Reshaping a minibinder against sirohydrochlorin chelatase

The target, sirohydrochlorin chelatase from Neobacillus drentensis (possibly a single domain): VDRGATEITVVPLFLLAAGHIKEDIPQALSSLCERYPTINVKIKDPFGVQGKILDGIAEMVRETVTDLTPKDSVLIVGRGSSDKSIHTAFTAITKGISDRLGIEKAEVCYLAATEPRLKEGLESISVNSAGKIIVIPYLLFSGLLLKEVDHMVKIRQKLGQQIIHTSQLSKHRVIEDIIIERATEGE

The starting 64-residue binder: MKKSYILILFHDEEVTAEDLEFVIDKAIKAILKDKGLKKTGDKKWDVYIRARDNLFLVRIIQLN

This is the structural model for those sequences.
Amino acid sequence: VDRGATEITVVPLFLLAAGHIKEDIPQALSSLCERYPTINVKIKDPFGVQGKILDGIAEMVRETVTDLTPKDSVLIVGRGSSDKSIHTAFTAITKGISDRLGIEKAEVCYLAATEPRLKEGLESISVNSAGKIIVIPYLLFSGLLLKEVDHMVKIRQKLGQQIIHTSQLSKHRVIEDIIIERATEGE
Amino acid sequence: MKKSYILILFHDEEVTAEDLEFVIDKAIKAILKDKGLKKTGDKKWDVYIRARDNLFLVRIIQLN
């Protein structure tokens, strides 16, 4: 049927993947298709994007740090949540990143609501550090929150610590390119 | 002429299907009306959409 004047592919990039939304996506898609009969709407599986996000983060780290070694350490900084499931999600995220980078010493901390906080996380990852500390903000929308990470990292840099942080995920071209590649796969 | 778009929906927390539907609907309307889009590059725009208490960034990329 010659009804598709516009084609829209939706790529949900939910930093905390949740399997329960998958059951309800077909109903949402049906509703959108009824509302916009001349638009071909597709919604990609949110669960299948997480691995590519972690691939993109690893590439971003390697672009930020030219001499990454197994003695280096990684600190993942999440926004935080009152939902206890955040711990399980970030355990998986942290392992996925550490495996891709070949770095064994990896920890997680949070900016709000969840322990340990950024200050405590920076202190903890710095104990017996043999190499550089790479701080990875797992953040999308936080000018102020990202500035807090930048501020605390810069303080430690001025004191001579080998520490650096990456940019927020939504601004990094490598992650965007990976997502575009996924959105155009198939068909 | 057929126009193809990719909508990347960014959100930090878990999302309901109702919020997902609402956000996609609002993004489609923004594209069709050519309003509320903040240009971020060649054939690239951002729009922020609030569904109840959840703020979404929608990044829109035109392929053709």

The binder's first strand pairs with the target strand running from Glu7 to Val11. Its helix lies against the target helix carrying Leu32 and Arg35, and the loop between these two binder elements reaches toward target Arg79 and Leu140. All structures and binding outcomes here are computed, and none has been measured. Each trial makes replacements in the binder and is compared with the best design so far.

1. Arg59Tyr makes the design far less likely to bind, by the model. Binder Arg59, on the fourth strand, hydrogen-bonds to the backbone of target Ser170. Tyrosine lacks arginine's flexible reach and may be unable to supply that bond, but the variant's placement is too uncertain to tell.

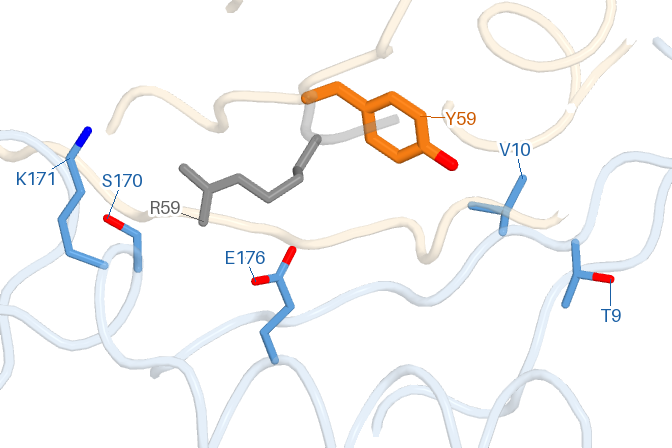
Arg59Tyr laid onto the earlier pose near target Ser170, Lys171 and Glu176, with the old side chain gray, the new one orange and target residues blue. Only one of the repeated predictions is pictured each time, with dashes for its possible hydrogen bonds; the text follows the consensus of the predictions, so the two can differ.

2. With Lys29Tyr, the modelled interface deteriorates sharply. The replacement removes a positive charge from the binder helix near target Arg35, which might seem helpful, but tyrosine finds no lasting partner. The binder shifts, and its first strand loses packing against target Leu140, Ile179 and Ala183, although new contacts form elsewhere.

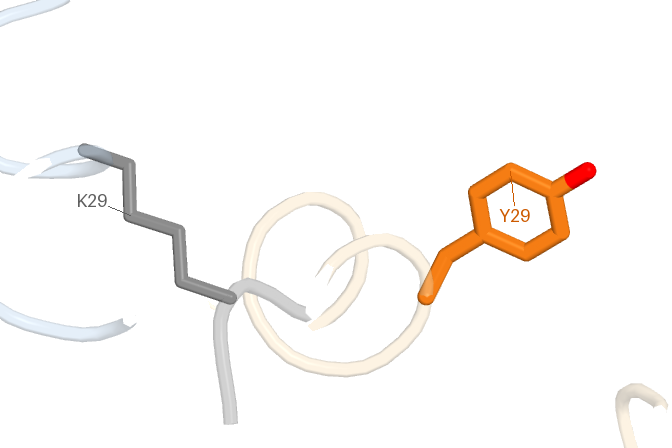
Lys29Tyr, with the old binder laid onto the new pose and no target residue near enough to draw.

3. Leu9Ile + Asp12Asn + Glu14Gln + Leu32Asn improves the modelled interface and becomes the best design so far. Binder Ile9 preserves the strand pairing. In the loop, Asn12 trades a salt bridge with target Arg79 for a hydrogen bond to the backbone of target Leu140, while Gln14 removes a negative charge near target Asp83. Binder Asn32 gives up packing on target Tyr36 and bonds to the backbone of target Ala5. Neutral amides plausibly suit these spots, though no single replacement can take the credit.

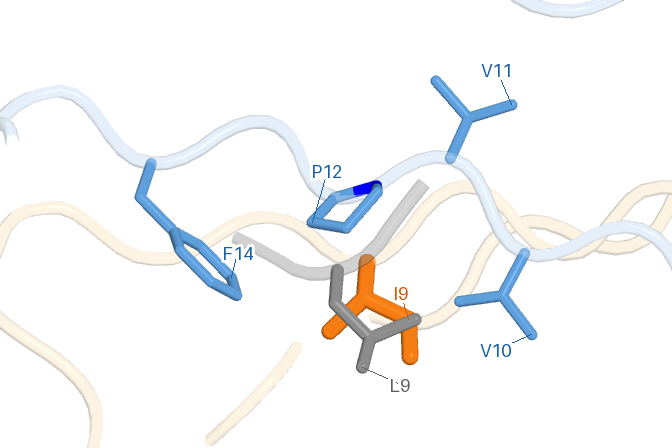
Leu9Ile beside target Val10, Val11, Pro12 and Phe14.

4. Lys3Pro + Asp25Leu + Ile31Val is less likely to bind, by the model, and is set aside. Proline has no backbone NH, and binder Pro3 keeps only part of the hydrogen-bond network at the strand's start. Binder Leu25 still packs against target Arg35 and Tyr36 but cannot form aspartate's salt bridge or hydrogen bond. Binder Val31 loses touch with target Arg3.

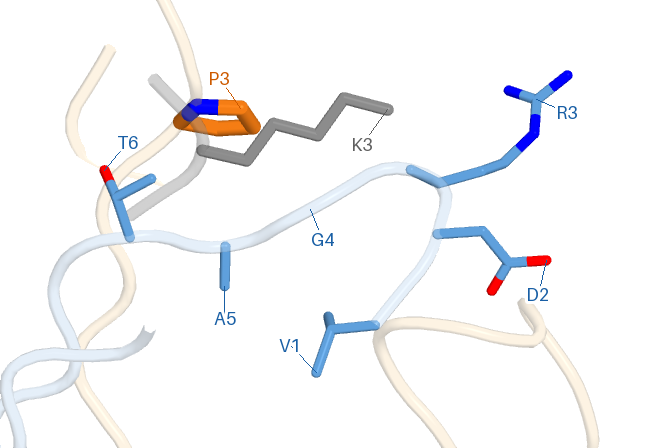
Lys3Pro beside the target segment from Val1 to Thr6.

5. Tyr5His + Asp25Tyr + Ile28Thr causes a large deterioration in the modelled interface. Binder His5 keeps the strand pairing but loses tyrosine's packing on target Arg3, Ala5 and Ile8. The smaller, polar Thr28 also lets go of target Ile8, and Tyr25 forfeits the polar bonds to target Arg35 and Tyr36. Further along, binder His11 loses its backbone bonds, so the harm may be spread widely.

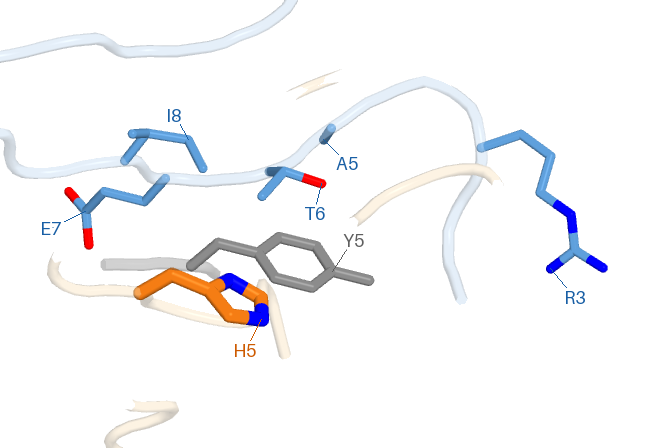
Tyr5His near target Arg3, Ala5 and Ile8.

6. Phe10Met leaves the modelled interface about as good as before, and is not kept. Near the end of the binder's first strand, phenylalanine touches target Leu13, Leu140, Phe141 and Ile175. Methionine retains only target Leu13 and Phe141, suggesting that the ring's wider packing is dispensable.

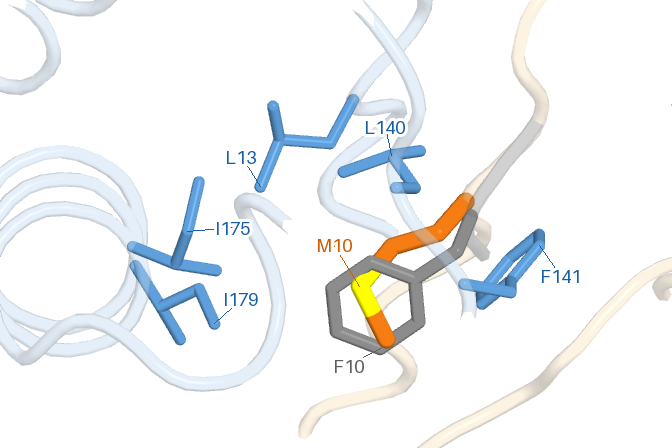
Phe10Met among target Leu13, Leu140, Phe141 and Ile175.

7. Ser4Tyr makes little difference to predicted binding, so serine stays. This strand position exchanges a hydrogen bond to target Glu7 for packing against the same residue, apparently an even trade.

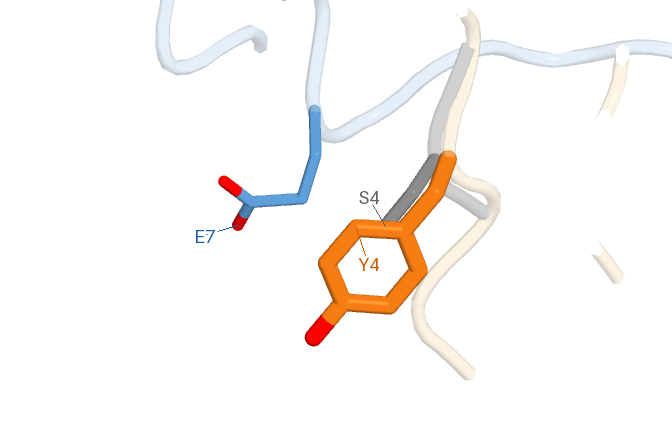
Ser4Tyr beside target Glu7.

8. Tyr5Ile + Asn12Asp + Glu21Lys + Ile28Leu is much less likely to bind, by the model. Binder Ile5 no longer reaches target Arg3 or Ile8, and Asp12 loses the bond to the backbone of target Leu140. On the binder helix, Lys21 reverses a charge that paired with target Arg35 and drops a hydrogen bond to target Ser31, while Leu28 keeps isoleucine's partners. The charge reversal is a plausible culprit, but it is not tested alone.

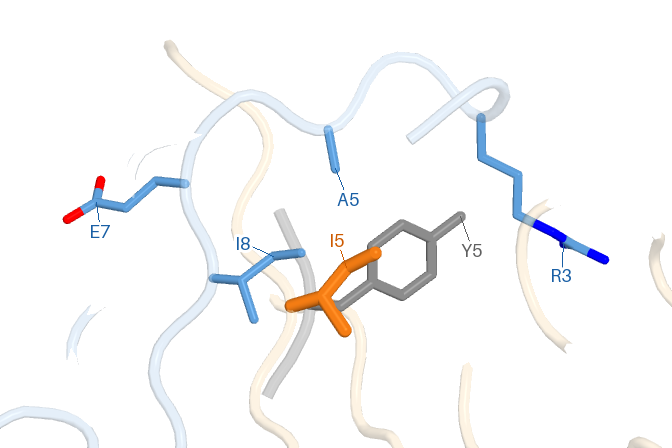
Tyr5Ile near target Arg3, Ala5, Glu7 and Ile8.

9. Under Phe10Arg the modelled interface improves, and the replacement is carried forward. Arginine keeps only the packing on target Phe141, and binder Ile8 and Leu57 each lose a contact. The contacts do not explain the gain. Together with the methionine result, it suggests that a flexible chain beside target Phe141 is enough, and that a positive tip may help.

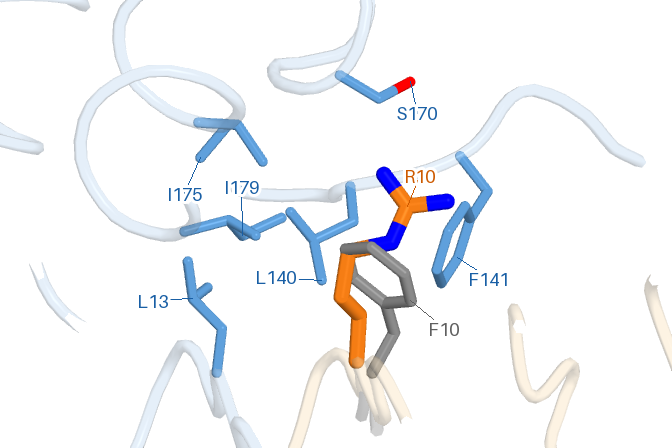
Phe10Arg near target Leu13, Leu140, Phe141 and Ser170.

10. Ile8Leu lowers the modelled likelihood of binding and is dropped. The side chain moves from target Ile179, on a helix, to target Val11, on the paired strand. Since the two residues are isomers, shape probably matters: isoleucine branches near the backbone, which suits strands and may aim it toward that helix.

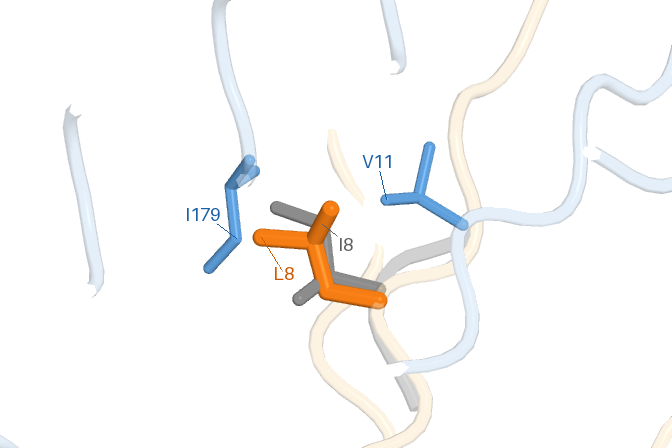
Ile8Leu with target Val11 and Ile179.

11. Leu7Tyr + Asn12Met + Ala17Asp makes the modelled interface much worse. Binder Tyr7 keeps leucine's contacts with target Ile8 and Val10, but Met12 replaces the hydrogen bond to target Leu140 with packing alone. Binder Asp17 gains a bond to the backbone of target Ala28 while placing a negative charge beside target Asp24. That repulsion and the lost loop bond may outweigh the added contacts.

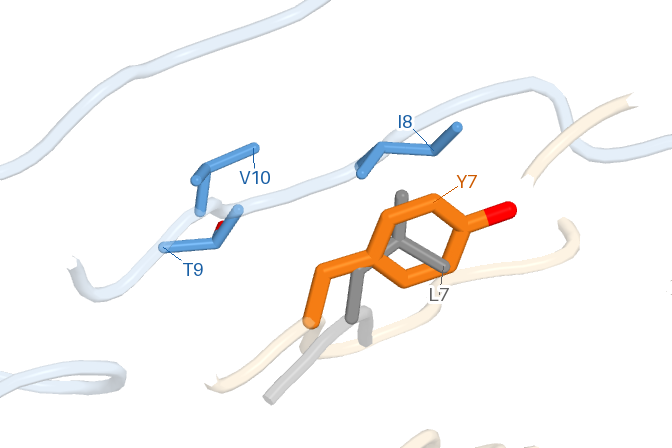
Leu7Tyr against target Ile8, Thr9 and Val10.

12. The model finds Leu7Phe + Asp25Asn + Ile28Thr + Lys29Arg far less likely to bind. Binder Phe7 and Thr28 keep their predecessors' partners, and Arg29, like lysine, only grazes target Tyr36. Binder Asn25 hydrogen-bonds to target Arg35 and Tyr36 but has no charge for a salt bridge. Binder Glu21 and Asn32 also lose hydrogen bonds, hinting at a less well seated helix.

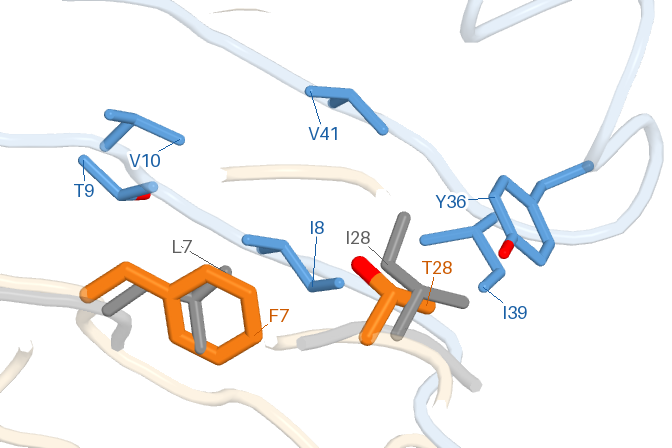
Leu7Phe and Ile28Thr near target Ile8, Val10, Tyr36 and Val41.

13. With Ile8Tyr + Asn12Trp + Val15Met, the modelled interface deteriorates greatly. Binder Tyr8 still reaches target Ile179, but Trp12 finds no stable contact, and Met15 leaves target Phe14 and merely brushes target Ile21. Binder Ile9 and His11 lose backbone bonds to the target, as though the added bulk pries the strands apart.

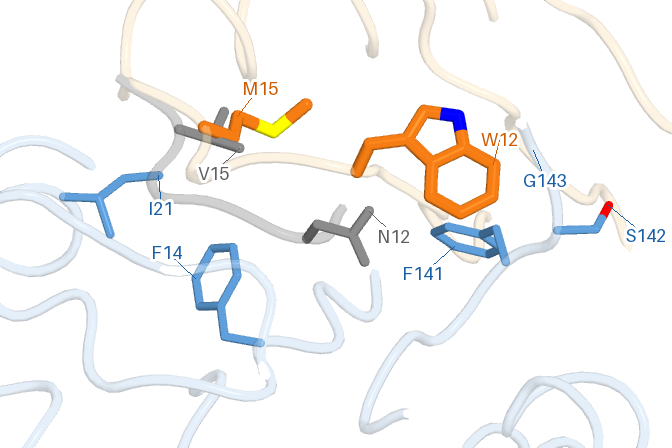
Asn12Trp and Val15Met near target Phe14, Ile21 and Phe141, with the old binder laid onto the new pose.

14. Leu7Glu + Ile8Val + Lys29His + Asn32Pro is far less likely to bind, by the model, and adopts a different pose. Binder Glu7 loses both packing and strand pairing, Val8 lands on target Leu144, His29 stays marginal, and Pro32 loses the bond to target Ala5. A charge facing hydrophobic target Ile8 and Val10, or a proline in the binder helix, could each be disruptive.

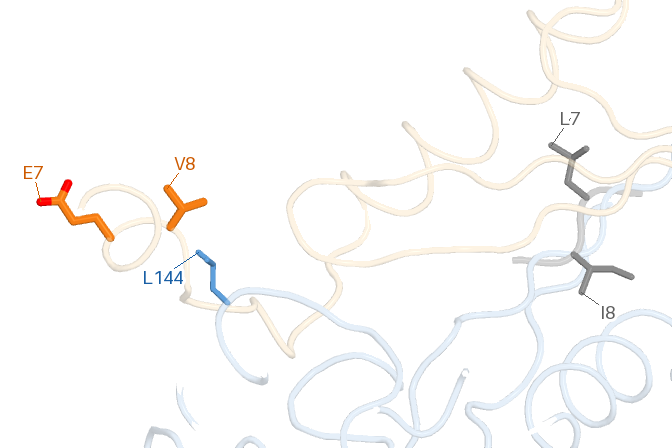
Leu7Glu and Ile8Val with target Leu144, the old binder laid onto the new pose.

15. Ile31Val, this time alone, makes the modelled interface worse, so isoleucine stays. On the binder helix, isoleucine only skims target Ala5 and Ile8, whereas valine packs on target Arg3, and other contacts appear elsewhere. These changes do not account for the decline.

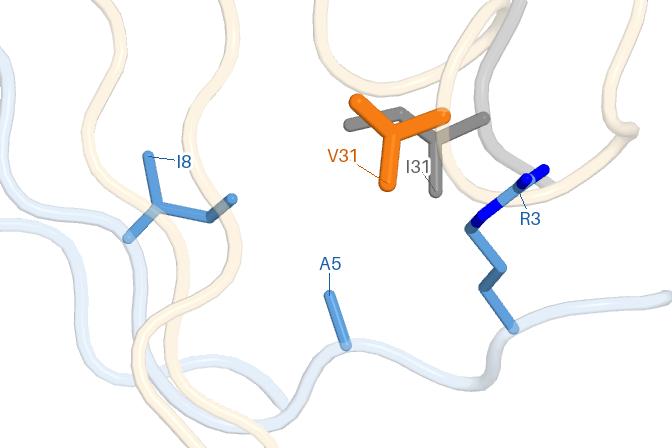
Ile31Val near target Arg3, Ala5 and Ile8.

16. Arg10Lys + His11Thr + Glu13Gly is more likely to bind, by the model, and all three replacements are kept. Binder Lys10 packs on target Leu140 and Phe141 and hydrogen-bonds to target Ser170. Binder Thr11 gives up histidine's backbone bonds, and Gly13 gives up a salt bridge with target Arg79. Meanwhile, binder Asn12 gains packing on target Arg79 and Phe141, and Gln14 bonds to target Ser81. Glycine's flexibility may let the loop settle, though the three effects cannot be separated.

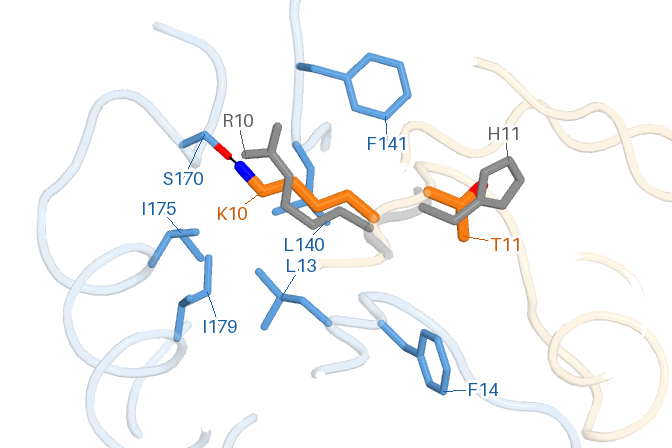
Arg10Lys and His11Thr near target Phe14, Leu140, Phe141 and Ser170.

The best design overall comes from trial 16. It differs from the start by Leu9Ile + Phe10Lys + His11Thr + Asp12Asn + Glu13Gly + Glu14Gln + Leu32Asn, has a confidently modelled interface, and is predicted to be far more likely to bind.

Its sequence: MKKSYILIIKTNGQVTAEDLEFVIDKAIKAINKDKGLKKTGDKKWDVYIRARDNLFLVRIIQLN

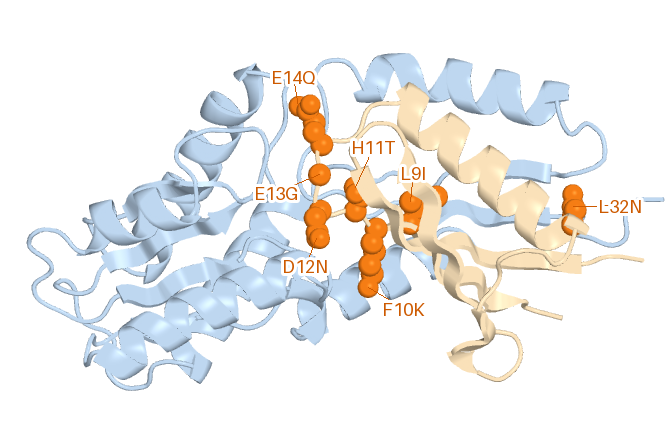
The whole final complex, with the target pale blue, the binder pale orange and side chains that differ from the start as orange spheres.

Against this target, the predictions favor a binder strand paired through positions 3, 5, 7 and 9, with Tyr5 and Leu7 covering target Ile8 and Ile8 of the binder reaching target Ile179. At binder position 10, they favor a long, positive side chain beside target Phe141. The preferred loop has neutral amides, with Asn12 bonding to target Leu140 and Gln14 to target Ser81 and Asp83. The preferred helix presents acidic Glu21 and Asp25 to target Arg35, packs with Leu20, Ile24 and Ile28, and bonds to target Ala5 through Asn32. Much of this rests on grouped replacements or on contacts never varied.

Single replacements argue against binder Leu8, Tyr29, Val31 and Tyr59. More tentatively, the predictions disfavor losing the acids at binder positions 21 and 25, putting a charge at 7 or bulk at 12, and placing proline in the paired strand or the helix.